# Fitting an antibody Fv to a STAS/SEC14 domain

The chemical problem at this site was to satisfy charged side chains, nonpolar patches and exposed backbone, all crowded around helix ends and loops. The target was a STAS/SEC14 domain-containing protein from Cytophagales. All structures were predicted, and the binding outcomes were computed from them rather than measured.

Target: MEDTIVLYEDTHLKSTFFTTKKYILNYWTGSGFLTDELFKEGMTGVAKAALEHDAKGILVNTLKFDLPISPELQQWYNENIVPMHLAAGITRMAFLLTDDFYAQLSIEQTMAEQQAKAQVTQYFNDYAKAEQWLMAPDSGLL

Starting Fv: VH: EVQLVESGGGLIQPGGSLRLSCVVSGFTFNSYKLSWIRQAPGKGLEWVSVIYSSGSTLYADSVKGRFTISRDSSQNTLYLQMNSLRAEDTAVYYCARITRSSAAWGQGTLVTVSS VL: DIQMTQSPSPLSASVGDRVTITCQASQDIDILLNWYQQKPGKAPKLLIHDATSLQAGVPSRFSGSGSGTDFTFTISSLQPEDIATYYCQQLFSFPQTFGGGTKVEIK

This is the structural model for those sequences.
């Protein structure tokens, strides 16, 4: 089957690298009480492990994720995690959302997608489409 | 065995153009980010550009707008197109594959920009 | 950009001496630091990754320590073949900047 490496695992987060498909799946379990400190620990663990590998992107399964992201936590993520993702070669982030969230976001996101960046974020409500996008040959746009 | 071999260096006048090549072997070409790094004679190492496995690129401010990194995976070759060359671009240019746990460098190719 | 400040430069020592080179980052880079050896006319050779981890085939007289912003590279007993310039490089973010280098010479 698909070769995988577990990059990080605790009660709240399991991160798996698909070595042939060249993406990381971050699965938020919804188990236990997720705190800012546990979020930081998990994100740091994944980012450090990703530096050992050559993943192209990350698929984030947020279907059970329930931690409110404060402005302070977002700033911490941007300053501490995003640089390591980019250093590891990760230029695509796919977020798997519920159908309701996806419907609310999709029109605005589609119109704004044309940014020229080293890292591109895209939202999905279908795992297969997210995976296909992460594996696609790159010109920066699909 | 990972190998990187640069070519295309030479003597050029200011304002001129050169294209450097780096032929690679021993790894899956598009699976890694690849960098150009340069070293002026008697000076230290300076990062120039990277192309990610995704095809995204970054440049040092000193070369942005003048240099273009690219690749041709059918030929296992990394390129650096250098335009509007200046005297301060004089250096040995290396291509490199640098991961967290390894670094493979080519032998370098000398670019001299002089009138 | 992350500035890497390396010292001393240059350094003279006798065969058998303990040689210490330091590198200071302008911000916390965790352990994401490489040490290279470069001999004249050659490309840099990676000796140490992750601040402390020796590459295969690198003699045990070479070592590295540190984390965060302060890093140290040590040659426990300098040998004649260790004459080279040594560089640190941070891998935390692009540009993945280098220290200024330390040329090690035998007295």
């Amino acid at each position: 089957m698909e070769d995988t490496i577990v990059l990080y695992e605790d009660t709240h987060l399991k991160s798996t690298f698909f070595t042939t498909k060249k993406y990381i799946l971050n699965y938020w379990t919804g188990s236990g009480f997720l705190t800012d400190e546990l979020f930081k620990e998990g994100m740091t663990g994944v980012a450090k492990a990703a530096l050992e590998h050559d993943a192209k992107g990350i698929l984030v399964n947020t279907l059970k994720f329930d931690l409110p992201i404060s402005p302070e936590l977002q700033q911490w993520y941007n300053e501490n995690i995003v640089p390591m993702h980019l250093a590891a070669g990760i230029t695509r982030m796919a977020f798997l959302l519920t159908d309701d969230f996806y419907a609310q976001l999709s029109i605005e996101q589609t119109m704004a997608e044309q940014q020229a960046k080293a890292q591109v974020t895209q939202y999905f409500n279908d795992y297969a489409k997210a995976e296909q996008w992460l594996m696609a040959p790159d010109s920066g746009l699909l | 065995e990972v190998q990187l071999v640069e070519s295309g260096g030479g003597l050029i006048q200011p304002g001129g153009s050169l294209r450097l090549s780096c032929v690679v072997s021993g790894f899956t070409f598009n699976s890694y980010k690849l960098s150009w790094i340069r070293q002026a004679p008697g000076k230290g190492l300076e990062w120039v550009s990277v192309i990610y496995s995704s095809g995204s690129t970054l440049y040092a401010d000193s070369v942005k707008g003048r240099f273009t990194i690219s690749r041709d995976s059918s030929q296992n070759t990394l390129y650096l197109q250098m335009n509007s060359l200046r005297a301060e671009d004089t250096a040995v240019y290396y291509c490199a594959r640098i991961t967290r746990s390894s670094a493979a460098w080519g032998q370098g190719t000398l670019v001299t920009v002089s009138s | 950009d992350i500035q890497m400040t390396q010292s001393p430069s240059p350094l003279s020592a006798s065969v058998g001496d303990r040689v210490t080179i330091t590198c200071q980052a302008s911000q916390d880079i965790d352990i994401l630091l490489n040490w290279y050896q470069q001999k004249p006319g050659k490309a840099p050779k990676l000796l140490i990754h992750d601040a402390t981890s020796l590459q295969a085939g690198v003699p045990s007289r070479f070592s590295g320590s540190g984390s965060g912003t302060d890093f140290t590279f040590t040659i426990s007993s300098l040998q004649p073949e260790d004459i080279a310039t040594y560089y640190c490089q941070q891998l935390f973010s692009f540009p993945q900047t280098f220290g200024g280098g330390t040329k090690v010479e035998i007295k």

Binder residues are marked HC (heavy chain) or LC (light chain) and numbered sequentially along each chain, not by an antibody scheme. The parent is the best design at any given step.

## Step 1: HC Y52→D and LC F92→Y

The complex with HC Y52→D and LC F92→Y was predicted to be looser than the parent's. HC Y52 had hydrogen-bonded to the target's L86 backbone and lain against target L86, G89 and T91, while LC F92 covered target P83 and M84. The variant had no reliable pose. Both substitutions added polarity at packing positions, a plausible cost, but their effects could not be separated.

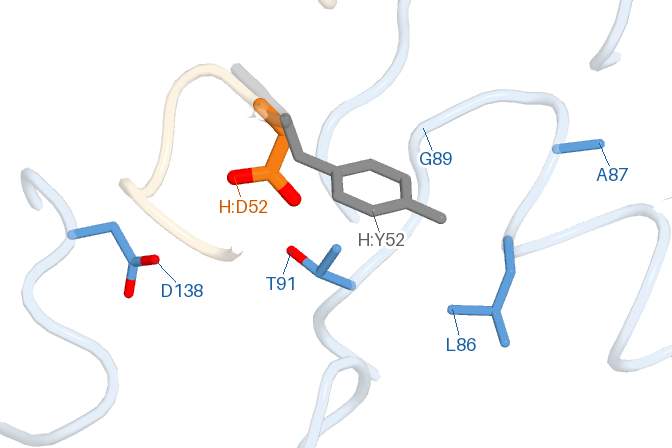
HC Y52→D laid onto the parent's pose near target L86, G89 and T91, with the old side chain gray, the new one orange and target residues blue. These views use one predicted model apiece and draw its polar contacts as dashes; the text counts only contacts that most of the models share.

## Step 2: LC D50→E

For LC D50→E, predicted affinity was lower than the parent's. The aspartate had made no consistent target contact, and the variant could not be placed with confidence. Charge was conserved, but the contacts did not explain why a longer side chain hurt.

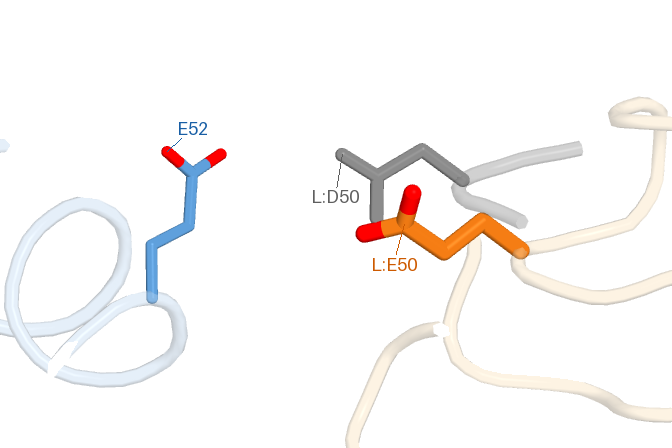
LC D50→E with target E52.

## Step 3: HC K33→A and LC F92→D

The computed verdict on HC K33→A with LC F92→D was detrimental. HC K33 had hydrogen-bonded to the target's A87 backbone, which alanine's side chain cannot do. Aspartate likewise seemed a poor replacement for a ring resting on nonpolar target P83 and M84. No dependable pose emerged, and either change could have been responsible.

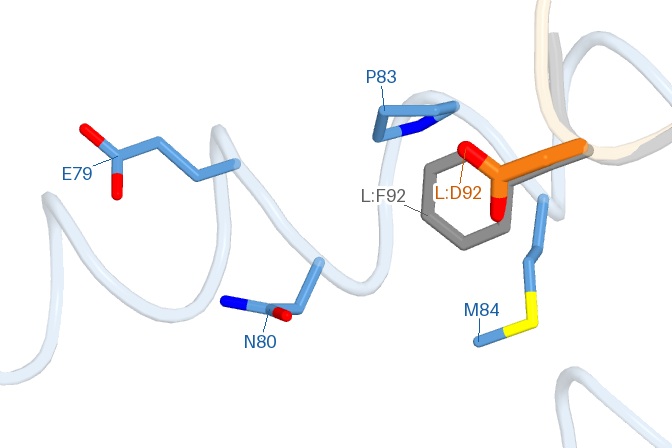
LC F92→D overlaid on the parent's pose near target N80, P83 and M84.

## Step 4: HC S101→T

All told, HC S101→T was predicted to bind more weakly. The serine had no persistent target contact in this parent, and the variant's placement was uncertain. Threonine's extra methyl may have crowded the loop, though no contact showed this.

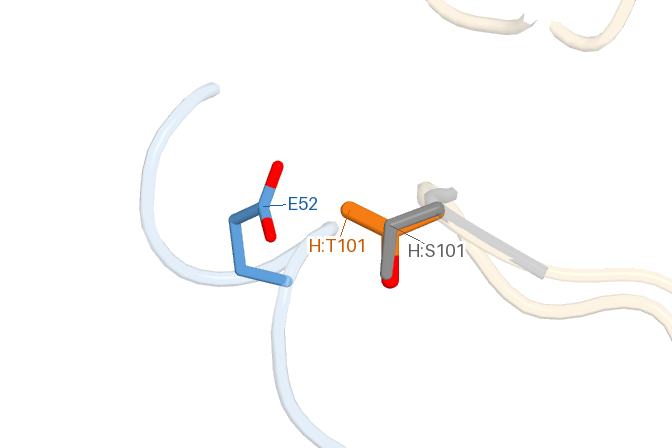
HC S101→T overlaid on the parent's pose beside target E52.

## Step 5: HC K33→I and HC S54→N

Introducing HC K33→I and HC S54→N brought a decline in predicted binding. The original side chains had hydrogen-bonded to the target's A87 backbone and T91, respectively. Isoleucine offers no side-chain donor and asparagine has a different reach from serine, but without a trustworthy pose or separate variants, neither could be blamed alone.

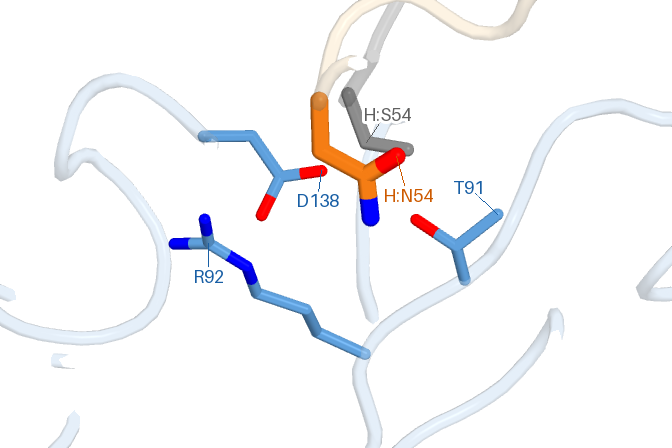
HC S54→N laid onto the parent's pose near target T91, R92 and D138.

## Step 6: LC D50→N

Following LC D50→N, the target was expected to be bound worse than by the parent. Asparagine kept roughly the same size but dropped the charge. With no regular contact before and no settled pose afterward, the cause remained unclear.

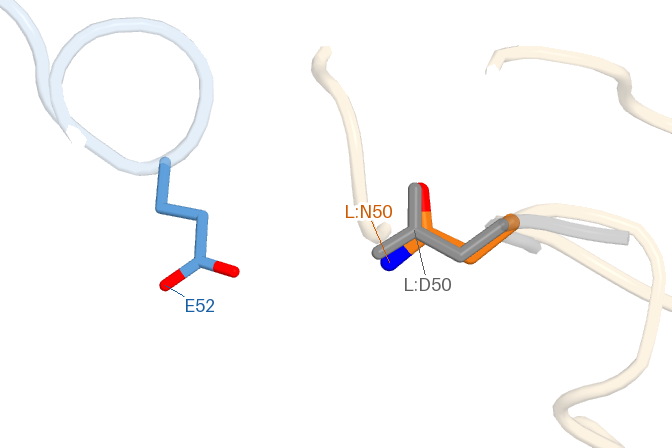
LC D50→N with target E52.

## Step 7: HC G55→S

The modelled complex with HC G55→S was about as tight as the parent's, and glycine stayed. Both residues only grazed target D138, so the added hydroxyl apparently found little to do.

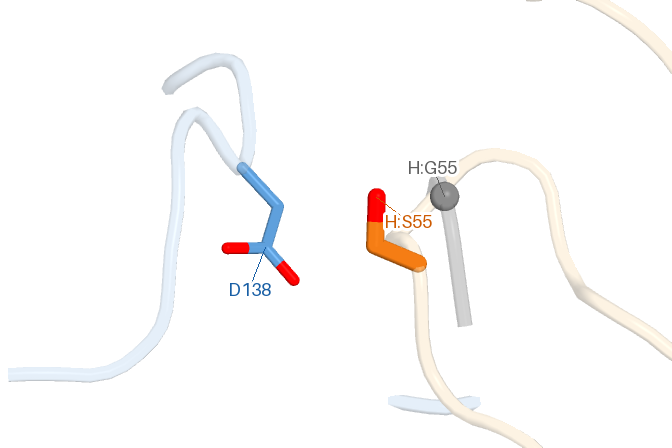
HC G55→S beside target D138.

## Step 8: LC D50→T

For LC D50→T, computed affinity was lower than the parent's. Again there was no steady contact to lose and no reliable new pose. Glutamate, asparagine and threonine had all fallen short, suggesting an indirect role for aspartate, perhaps in supporting nearby binder loops.

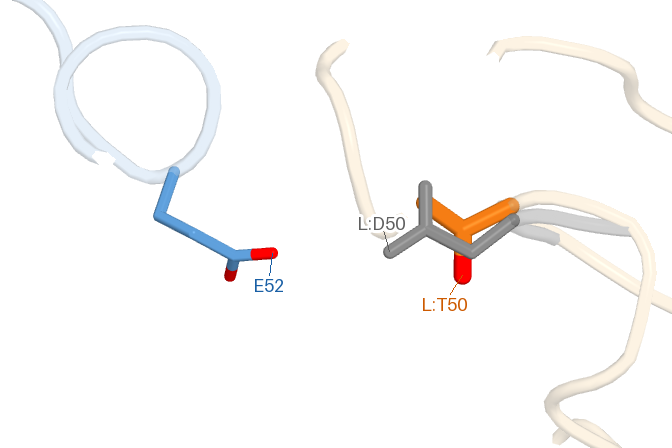
LC D50→T overlaid on the parent's pose with target E52.

## Step 9: HC S56→H

The computed verdict on HC S56→H was beneficial, and the variant became the parent. Serine had touched target A118 and hydrogen-bonded to its backbone. Histidine gave up that bond but lay against both target T91 and A118.

Nearby, HC Y52 and HC S54 lost their contacts with target T91, while HC S54 gained packing against target K56. HC R100 settled against target K48 despite their like charges. The broader packing probably outweighed the lost hydrogen bonds.

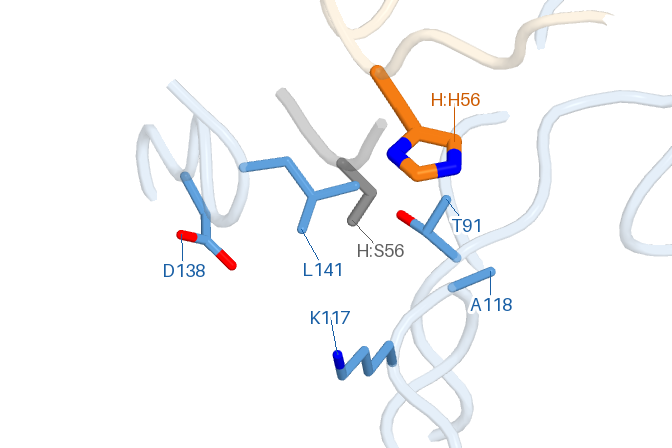
HC S56→H near target T91, K117 and A118.

## Step 10: HC T99→R

All told, HC T99→R was predicted to bind more strongly, and it was carried forward. Threonine had only brushed target E52. Arginine lay against that residue, formed a salt bridge with it and hydrogen-bonded to its backbone, so both length and positive charge likely helped.

Elsewhere, the HC K33 backbone gained a hydrogen bond to target D54, and HC Y52 shifted its packing from target L86 to A87, also bonding to the latter's backbone. HC H56 lost contact with target A118.

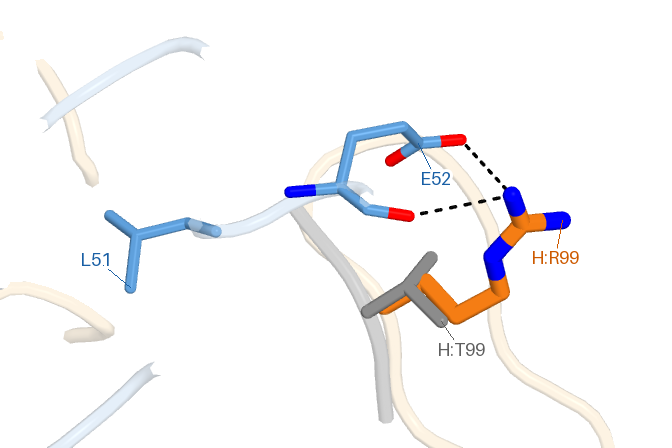
HC T99→R beside target L51 and E52.

## Step 11: HC R99→E

Introducing HC R99→E produced a steep decline in predicted binding, so arginine stayed. The variant could not be positioned reliably. Replacing the salt-bridge partner of target E52 with another carboxylate probably turned attraction into repulsion.

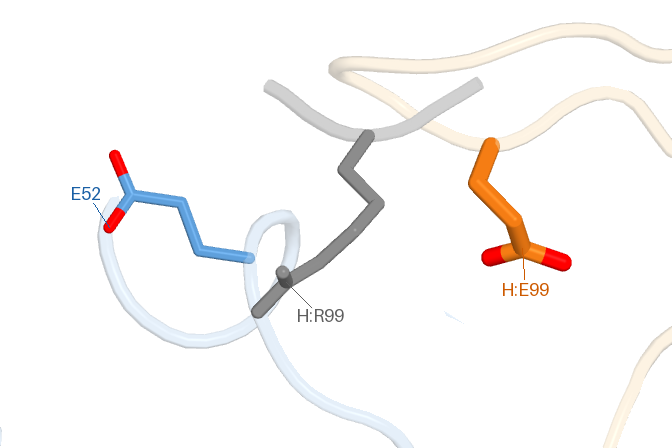
HC R99→E with target E52.

## Step 12: HC Y52→L

Following HC Y52→L, the target was expected to be bound better than by the parent, and leucine was kept. Tyrosine had hydrogen-bonded to the target backbone at L86 and A87 and rested against target A87, A88 and G89. Leucine retained only the G89 contact.

However, HC K33 gained a salt bridge to target D54 and a hydrogen bond to the target's A87 backbone. HC H56 recovered target A118, while HC S54 lost target K56. The smaller side chain may have let its neighbors seat better, which is a reason to look beyond the substituted residue.

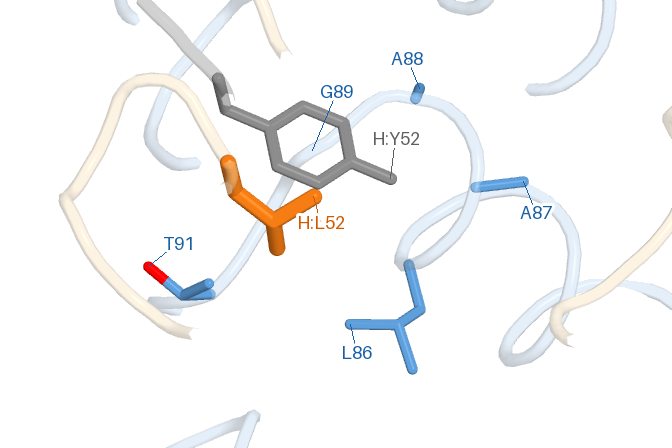
HC Y52→L near target L86, A87, A88 and G89.

## Step 13: HC S101→N

The complex with HC S101→N was predicted to be far looser, and the parent stood. By now, serine hydrogen-bonded to target E52 through both its backbone and its hydroxyl, whereas asparagine held no lasting contact. The salt bridge to target E52 also moved from HC R99 to HC R100. Together with the threonine result, this suggested a position with little room for anything larger than serine.

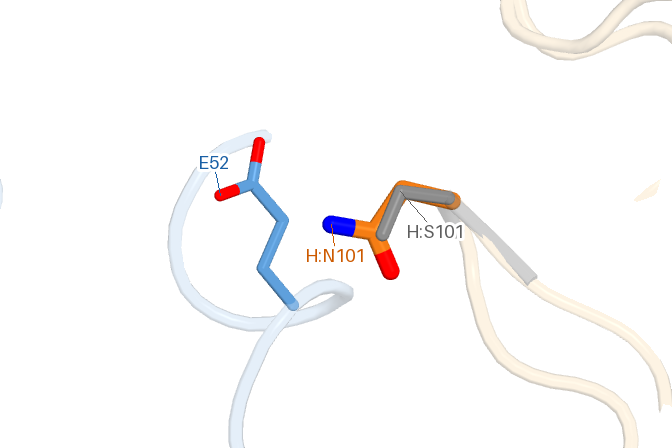
HC S101→N beside target E52.

## Step 14: HC L52→D and HC H56→S

For HC L52→D with HC H56→S, predicted affinity was far lower, and neither was kept. Leucine had contacted target G89, and histidine target T91 and A118; the variant gave no credible pose. Undoing the histidine gain and placing a charge at a packing site could both have contributed.

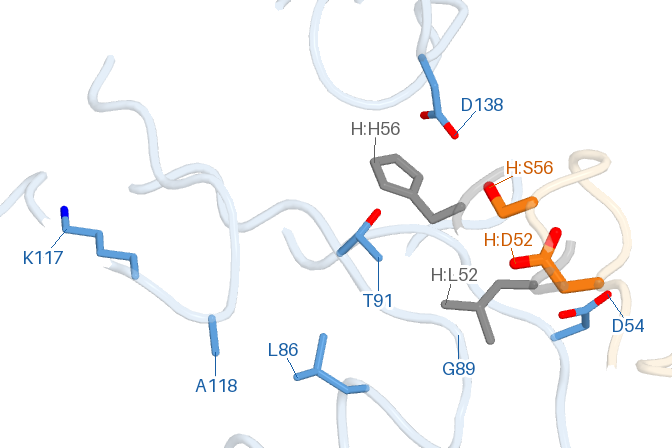
HC L52→D and HC H56→S near target G89, T91 and A118.

## Step 15: HC Y32→T and HC K33→R

The computed verdict on HC Y32→T with HC K33→R was beneficial, and both were kept. Threonine hydrogen-bonded to target D54, where tyrosine had only packed. Lysine had engaged target D54 and A87. Arginine instead hydrogen-bonded to the target backbone at L51, H53, A87 and A88 and lay against target A88 and G89.

Meanwhile, HC R99 moved its salt bridge from target E52 to D54 and gained contact with target H53. Arginine's several donors plausibly suited the carbonyls exposed at two helix ends, but neither substitution was tested alone.

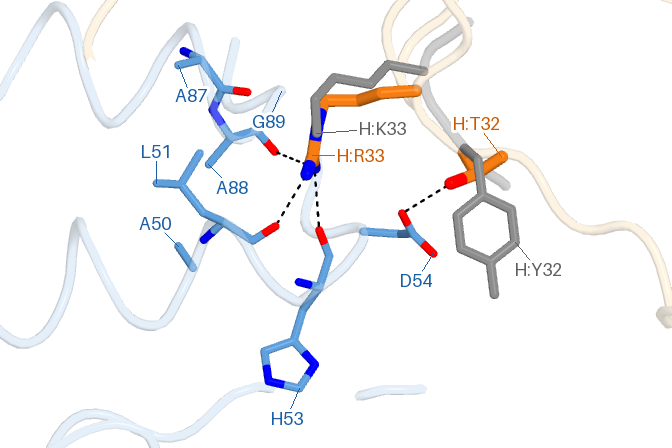
HC Y32→T and HC K33→R among target L51, H53, D54, A87 and A88.

## The resulting design

The best design carried HC Y32→T, K33→R, Y52→L, S56→H and T99→R, with the light chain unchanged. It had a confidently modelled interface and was predicted to bind far better than the start.

Final Fv: VH: EVQLVESGGGLIQPGGSLRLSCVVSGFTFNSTRLSWIRQAPGKGLEWVSVILSSGHTLYADSVKGRFTISRDSSQNTLYLQMNSLRAEDTAVYYCARIRRSSAAWGQGTLVTVSS VL: DIQMTQSPSPLSASVGDRVTITCQASQDIDILLNWYQQKPGKAPKLLIHDATSLQAGVPSRFSGSGSGTDFTFTISSLQPEDIATYYCQQLFSFPQTFGGGTKVEIK

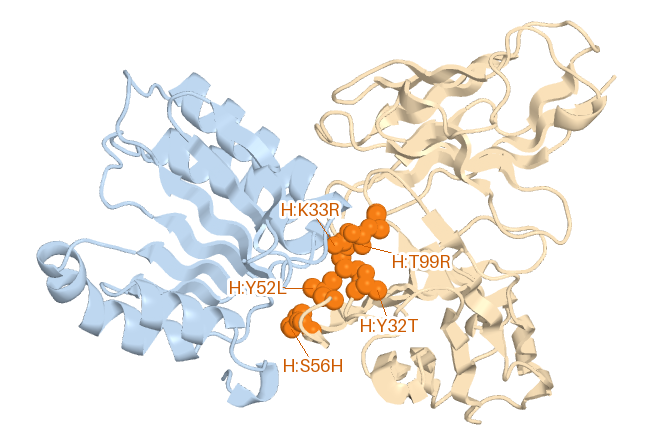
The whole final complex, with the target pale blue, the binder pale orange and the substituted side chains as orange spheres.

## What this target wanted

The predictions favored positive charge and small hydrogen-bonding side chains around target E52 and D54, chiefly HC R99 and HC S101. They also favored HC T32 and HC R33 as a pair, engaging target D54 and the exposed backbone. Around target G89, T91 and A118, they preferred leucine at HC 52 and a histidine ring at HC 56. LC L32, LC F92 and LC F94 covered the nonpolar patch, and LC D30 paired with target K48, although none was tested alone.

The predictions disfavored an acid at HC 99, larger residues at HC 101 and every replacement tried for LC D50. Aspartate at HC 52 or LC 92 and nonpolar residues at HC 33 also looked worth avoiding, though that evidence came only from paired substitutions.